# Minibinder design against a DUF1292 protein

The target is a DUF1292 domain-containing protein from Eubacteriales.

Target sequence: MNIDVAKEWIQDEKNVWGEDYTNITFSINDIMEFEEGTDIKNRYFVKNINILDKYMRMLDEASSKLNVKKKVLFFEVNNTSSSEASDIISELMEYKDKYKEVLYKLKYCAKCQCLKCIKKCRYDSCNSCDKSGKVTECNYDKYNVIMFNNFLAKLYNSETNSYDEVKVLCEIDILEKNTVYRVIDSNGEYLILTYTHDPLKGDSYGSVDDKEVFNLIANLYERNVQNLI

Starting binder: VSDDDLDVYERAVRNFKELKKALLEAEESGEPYEVSIEEDEDLPQIYLIVRFGDKEIRIIPFPRNRDAIKRNLKRYYGIEVKD

Co-folded model of the target and the binder:
């Protein structure tokens, strides 16, 4: 195997898996702050993070071995042969294959930051994973509640044909309705709106016309404000 | 016993406690502070640096991806890392 190809492959692996590793370690600390007295060590990503940690260490070692240079007159050349590079990559691939089911589940867990997540996430995507809020309640079959401390958004005001700056207090994803809701503070007026993100058209908001849905969202919000300490 | 002998869980908890302590010290100083990320030129090692007044506190964060560290510090601590 070409040495430069091997170095690039290792760097790509470190970048990809380093992201998952970082997300999981931050999640471990965050869960410890919220879930006093829970058995956090029984969570899948806590039990199994050492498997990924060993892979990260193997990648670091491999990178060091391939970056060793020696001088020949006025050149620096690689000290590692193509055969040695192939052996190094094979060892990494063998480890990755041996633990492929664990590593796959850890990658999935790294995308989910539900504070109550103890099993594989049932959502195809977790809209909460990339947001600046804290997940305060997660029911895998029903809903996900995210509370924000300081999230500013733009809300279109049809009376002025302009955008108002508002505070997004909470976002609630309800699986059954396939709908995302936001609780918004607009200059002291609390609003409950539907929220849609379109990659081409941008963000849009809608009304919540169903009184039972409105009350459900209000109750979920109020419950999570009272429990947020 | 060295850092390499500790379980990932224990290292993560310890390193984040060190970060919180550094941030609290910076806030108690009353000085403006900043958080930055530095990479060692020779070792695969990343440092979080908290600077305020004449002090510099270096923390060896357990995480290994610069962009992921920045995103998570903003997400969980509200910190904008200076590049």
């Amino acid at each position: 195997m070409n040495i430069d190809v091997a170095k690039e492959w290792i760097q790509d692996e470190k970048n990809v898996w380093g992201e998952d590793y970082t997300n999981i370690t931050f999640s471990i600390n965050d869960i410890m702050e919220f879930e006093e007295g829970t058995d956090i060590k029984n969570r899948y990503f806590v039990k199994n993070i050492n498997i990924l940690d060993k892979y990260m260490r193997m990648l670091d070692e491999a990178s060091s071995k391939l970056n060793v240079k020696k001088k020949v007159l006025f050149f620096e050349v690689n000290n590692t042969s193509s055969s040695e590079a192939s052996d190094i990559i094979s060892e990494l691939m063998e480890y990755k294959d041996k633990y492929k089911e664990v590593l796959y589940k850890l990658k999935y867990c790294a995308k989910c930051q539900c504070l109550k997540c103890i099993k594989k996430c049932r959502y195809d995507s977790c809209n909460s994973c990339d947001k600046s809020g804290k997940v305060t309640e997660c029911n895998y079959d029903k809903y996900n509640v995210i509370m924000f401390n300081n999230f500013l958004a733009k809300l279109y005001n049809s009376e002025t044909n302009s955008y108002d700056e508002v505070k997004v207090l909470c976002e609630i994803d309800i699986l059954e309705k396939n709908t995302v809701y936001r609780v918004i503070d607009s200059n002291g007026e609390y609003l409950i709106l539907t929220y849609t993100h379109d990659p081409l058209k941008g963000d849009s908001y809608g009304s919540v016309d169903d009184k039972e849905v409105f009350n459900l969202i209000a109750n979920l919000y109020e419950r999570n404000v009272q429990n947020l300490i | 016993v060295s850092d390499d002998d500790l379980d990932v869980y224990e290292r993560a908890v310890r390193n984040f406690k060190e970060l919180k302590k550094a941030l609290l010290e910076a806030e108690e100083s009353g000085e403006p502070y900043e958080v930055s990320i530095e990479e060692d030129e020779d070792l695969p090692q990343i440092y979080l640096i908290v600077r305020f007044g004449d002090k510099e506190i270096r923390i060896i964060p357990f995480p290994r991806n610069r962009d992921a560290i920045k995103r998570n510090l903003k997400r969980y601590y509200g910190i904008e890392v200076k590049d």

All structures and mutation effects here come from computational prediction, not measurement.

## Trial 1

Y9L/R11F/F62Y/R71H comes out behind the starting binder in the prediction. The pose shifts, and two salt bridges disappear: binder Arg11 to target Asp53, and binder Arg71 to target Glu19. The binder's Leu9 also covers less surface than tyrosine did, and its Tyr62 loses target Thr25. Losing the charge pairs may be costly, but no mutation is isolated.

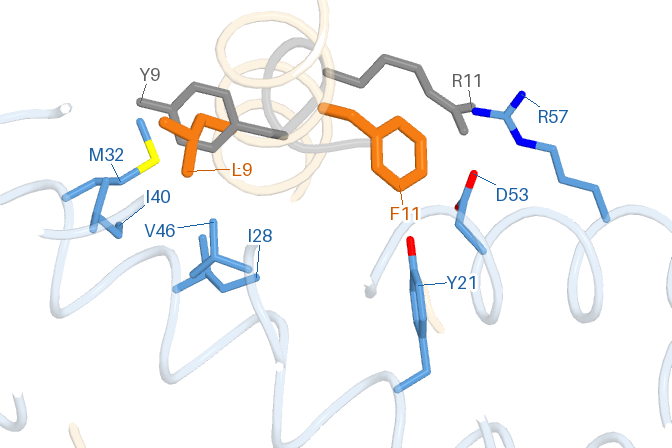
Y9L and R11F near target Tyr21, Met32 and Asp53, with old side chains gray, new ones orange and target residues blue. Here and below, any dashes link polar atoms that lie close in one sampled model; the text counts only contacts that most of the models share.

## Trial 2

N72Q is expected to be a much weaker binder. In the parent sequence, Asn72 hydrogen-bonds to target Asn23 and rests against target Phe26. Glutamine offers the same amide one carbon farther out, yet the binder can no longer be placed reliably, suggesting a tight requirement for length.

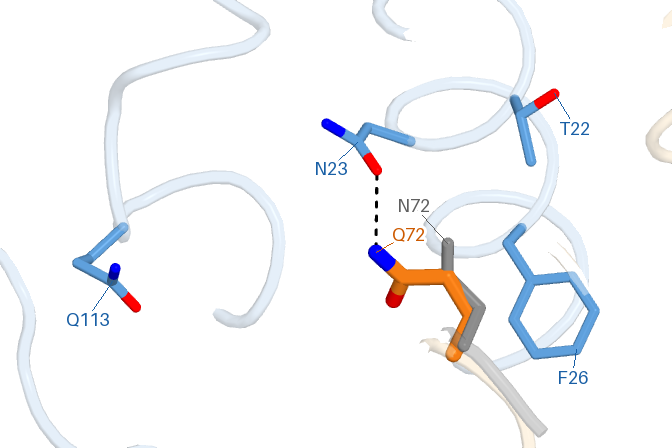
N72Q with target Thr22, Asn23 and Phe26.

## Trial 3

R64Q falls far behind in the prediction. Binder loop residue Arg64 lies against target Tyr21 and Met56, forms a salt bridge with Asp60 and hydrogen-bonds through its backbone to Thr22. Glutamine holds no consistent contact, and the pose moves. Arginine's reach apparently outweighs any repulsion from nearby target Arg57.

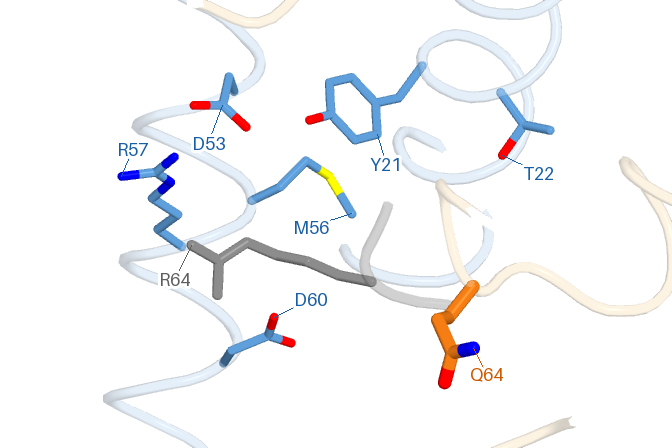
R64Q with target Tyr21, Met56, Arg57 and Asp60.

## Trial 4

With R11N/F62W/N72L, the prediction is for a far weaker binder. No dependable pose emerges. Asparagine lacks the charge that pairs with target Asp53, leucine cannot hydrogen-bond to target Asn23, and tryptophan adds bulk beside target Tyr21 and Thr25. Any of these could contribute.

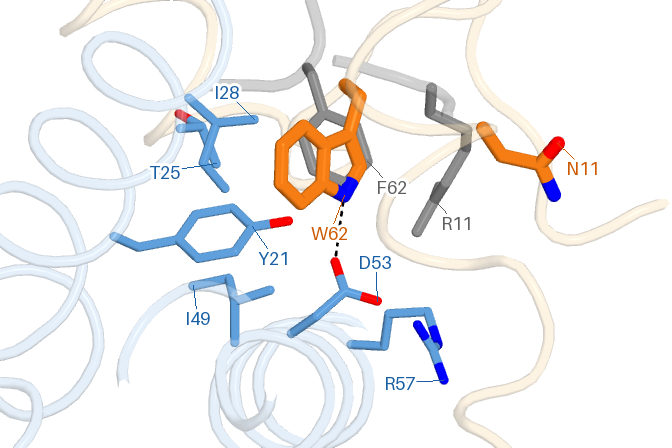
F62W and R11N with target Tyr21, Thr25 and Asp53.

## Trial 5

D4S/R71E/N72D trails the parent sequence by a wide margin in the prediction. Its placement is uncertain. Binder Asp4 only grazes target Arg57, so the second-helix mutations are likelier causes: Glu71 would face a like charge in target Glu19, and Asp72 loses asparagine's hydrogen-bond donor.

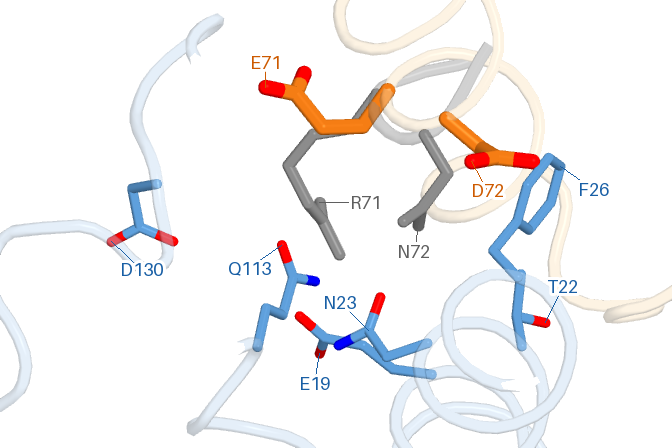
N72D and R71E, overlaid on the parent pose, with target Glu19, Asn23 and Phe26.

## Trial 6

E27R/P63F/R64Y comes out ahead in the prediction and becomes the parent sequence. Binder Tyr64 keeps arginine's contacts with target Tyr21, Thr22 and Met56, adds Gly18, and replaces the Asp60 salt bridge with a hydrogen bond. It also removes a positive charge near target Arg57.

Binder Phe63 meets target Thr22 and Phe26, as proline did, while position 27 stays off the interface. The two loop aromatics probably provide the gain, though their shares cannot be separated.

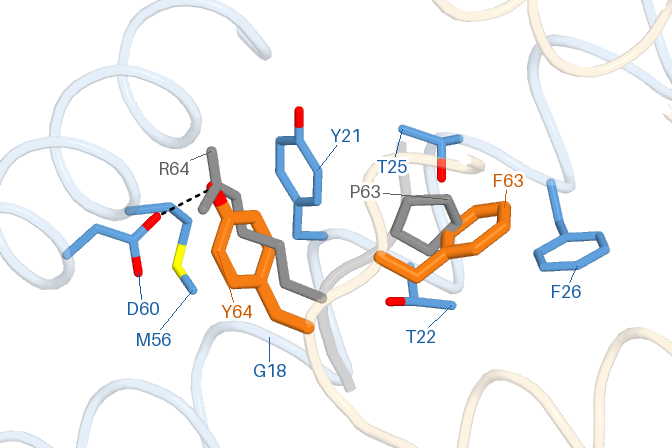
R64Y and P63F, with the old binder overlaid on the new pose, near target Tyr21, Phe26, Met56 and Asp60.

## Trial 7

Y9E/L23M/P44S is roughly level with the parent sequence in the prediction and is not kept. Binder Tyr9 packs against target Ile28, Met32, Ile40 and Lys41, whereas glutamate only brushes this patch. Binder Ser44 gives up proline's contact with target Asp60, and Met23 makes no lasting contact. Neither Tyr9 nor Pro44 appears essential.

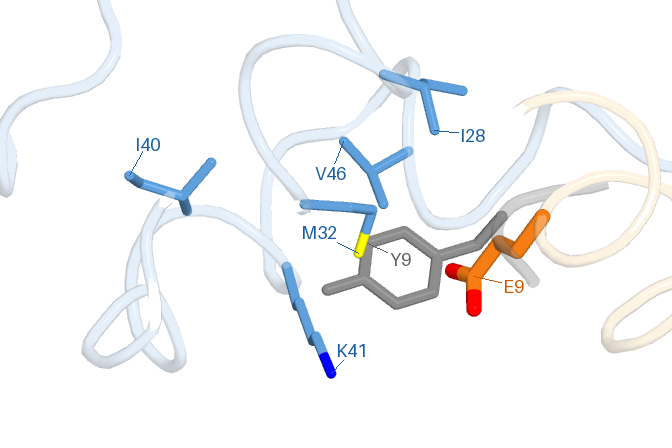
Y9E with target Ile28, Met32, Ile40 and Lys41.

## Trial 8

A much weaker binder is expected from R11I/F62Y/N65T/N72Y. The complex has no trustworthy pose. Three polar links are at stake together: binder Arg11 to target Asp53, binder Asn65 to the backbone of target Asn15, and binder Asn72 to target Asn23. Their individual costs remain unknown.

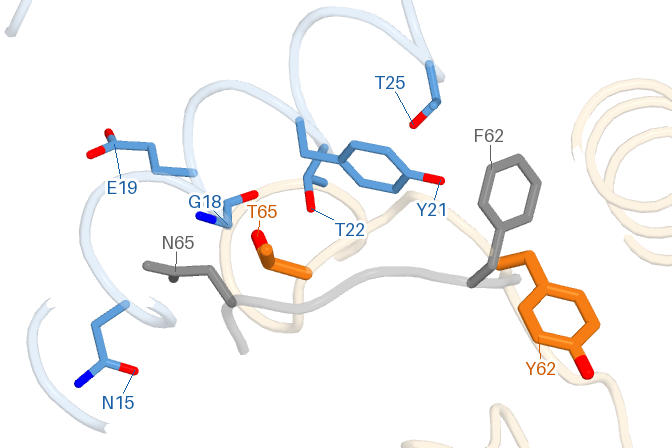
N65T and F62Y, overlaid on the parent pose, with target Asn15, Glu19 and Tyr21.

## Trial 9

The prediction puts D4S/R11Q/F16Y behind the parent sequence. Binder Tyr16 preserves the ring's packing and adds hydrogen bonds to target Thr25 and the Phe26 backbone. However, the first helix loses two salt bridges, from Arg11 to target Asp53 and from Asp4 to target Arg57 (a pair present in this parent). The new bonds seem insufficient compensation.

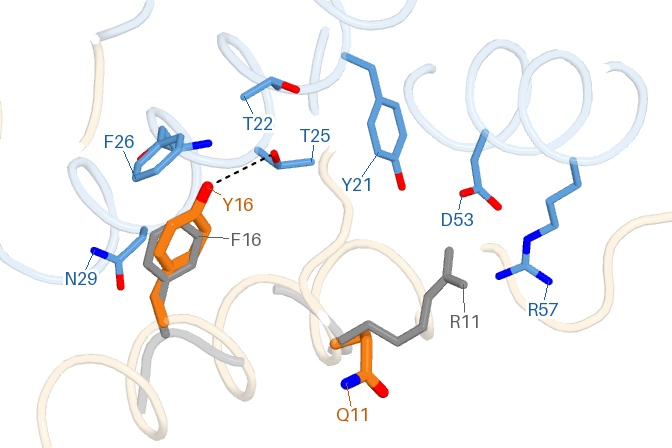
F16Y and R11Q with target Thr25, Phe26 and Asp53.

## Trial 10

Y64N is expected to bind far more weakly. Asparagine only skims target Met56, losing tyrosine's packing on Gly18 and Tyr21 and its hydrogen bonds to Thr22 and Asp60. Together with R64Q, this suggests the site needs a side chain large enough to span these residues.

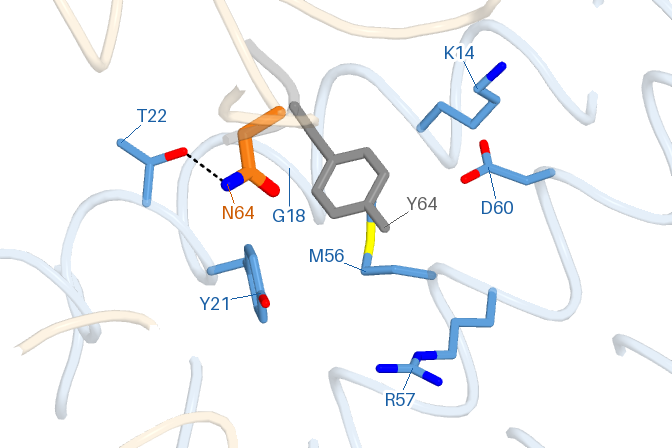
Y64N with target Tyr21, Thr22, Met56 and Asp60.

## Trial 11

Y9V/K17E/F62I/Y77W moves ahead in the prediction, and all four mutations carry forward. Binder Val9 retains target Ile28 and Met32, Ile62 lightly touches target Tyr21, and Glu17 has no regular partner. Binder Trp77 loses tyrosine's packing on target Phe26 and its hydrogen bond to Asn29. These reduced contacts do not explain the gain.

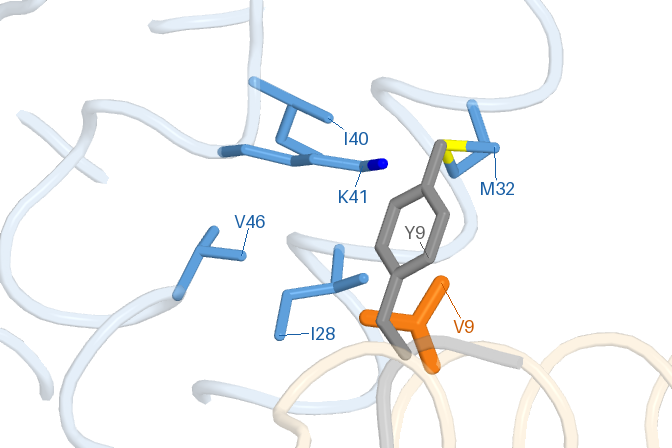
Y9V with target Ile28, Met32 and Val46.

## Trial 12

E39D leaves the prediction essentially unchanged, so the parent sequence stays. Neither acid at this binder strand position consistently touches the target, which fits the neutral result, although binder Val13 loses contact with target Met32.

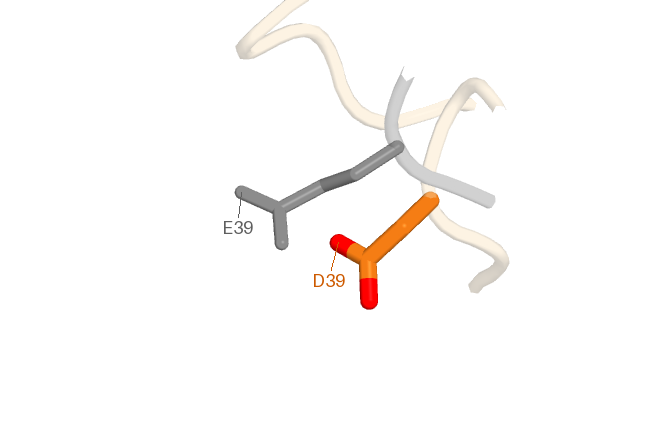
E39D, with no target residue close enough to draw.

## Trial 13

D7W/R11V/N72F lands well behind in the prediction. No clear binding pose is found. Binder Asp7 has no stable contact in this parent, but valine removes the charge facing target Asp53, and phenylalanine replaces the amide bonded to target Asn23. Those two losses are plausible causes.

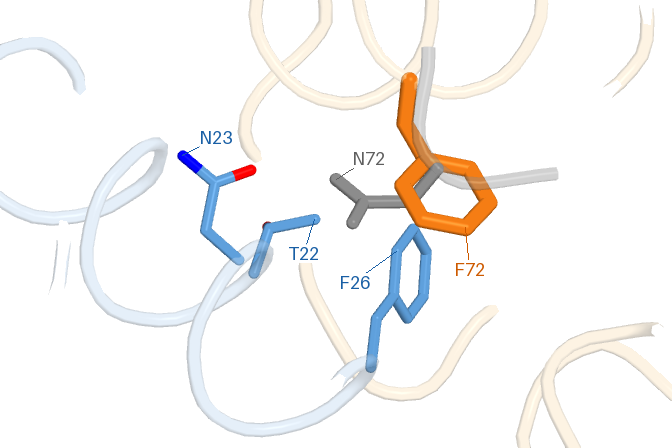
N72F with target Thr22, Asn23 and Phe26.

## Trial 14

F63H/L73K/R75K is expected to be a considerably weaker binder. Its position on the target is unresolved. Binder Phe63 and Leu73 both press on target Phe26, and polar or charged replacements probably suit that ring poorly. Binder Arg75 has no persistent contact to lose.

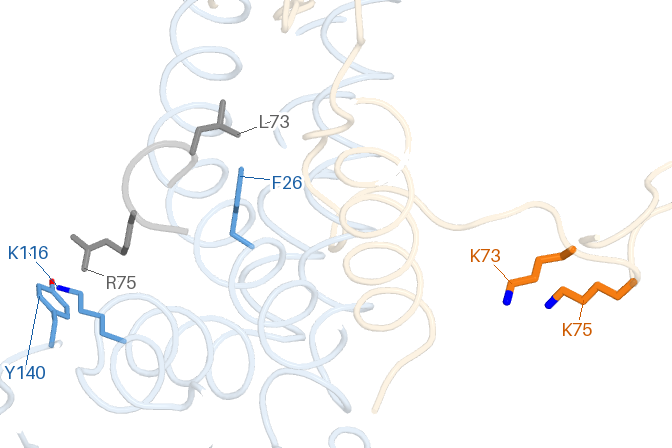
R75K and L73K, overlaid on the parent pose, with target Phe26, Lys116 and Tyr140.

## Trial 15

F63W comes out ahead in the prediction and is kept. Tryptophan contacts the same target residues as phenylalanine, Thr22 and Phe26. Its larger ring may cover them more fully, though the contacts alone do not show this.

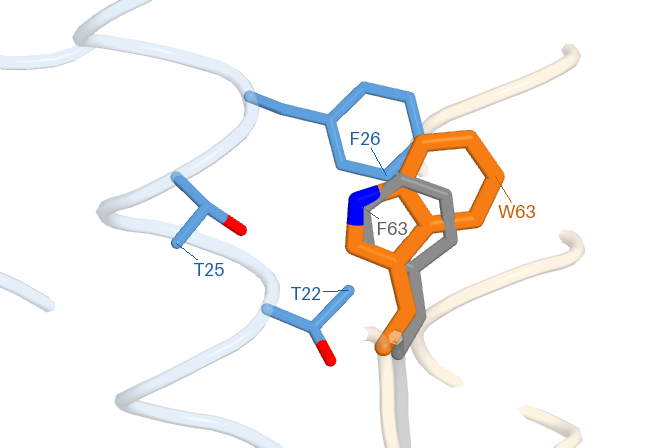
F63W with target Thr22, Thr25 and Phe26.

## Final design

The best design carries Y9V/K17E/E27R/F62I/P63W/R64Y/Y77W. It comes out far ahead of the starting binder in the prediction, with a confidently modelled interface.

Final binder: VSDDDLDVVERAVRNFEELKKALLEARESGEPYEVSIEEDEDLPQIYLIVRFGDKEIRIIPIWYNRDAIKRNLKRYWGIEVKD

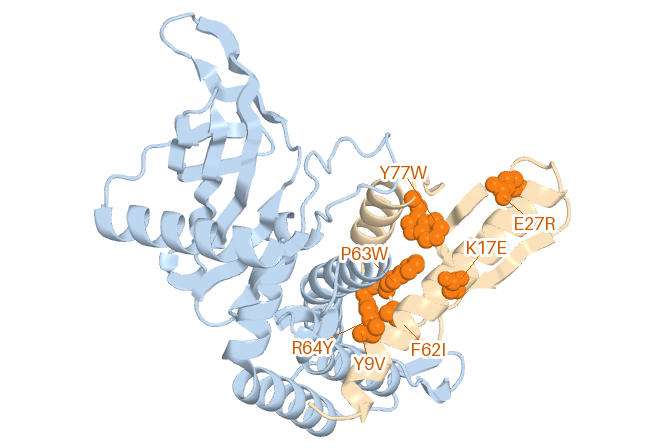
The final complex, with the target pale blue, the binder pale orange and mutated side chains as orange spheres.

## What the target wants

The predictions favor large aromatics in the binder's loop: Trp63 against target Thr22 and Phe26, and Tyr64 across target Tyr21, Met56 and Asp60. The binder's Phe16, Leu73 and Tyr76 also surround target Phe26, while moderate-sized hydrophobic side chains suffice at binder positions 9 and 62.

They also favor keeping binder Asn72 against target Asn23, where even glutamine is expected to weaken binding sharply. Binder Arg11 and Arg71 pair with target Asp53 and Glu19, and binder Asn65 bonds to the target Asn15 backbone. Every variant replacing these three falls behind in the prediction, though always alongside other mutations.

The changes to avoid are replacing Asn72, putting a small amide at binder position 64 and, less certainly, removing those salt bridges or making the packing around target Phe26 more polar.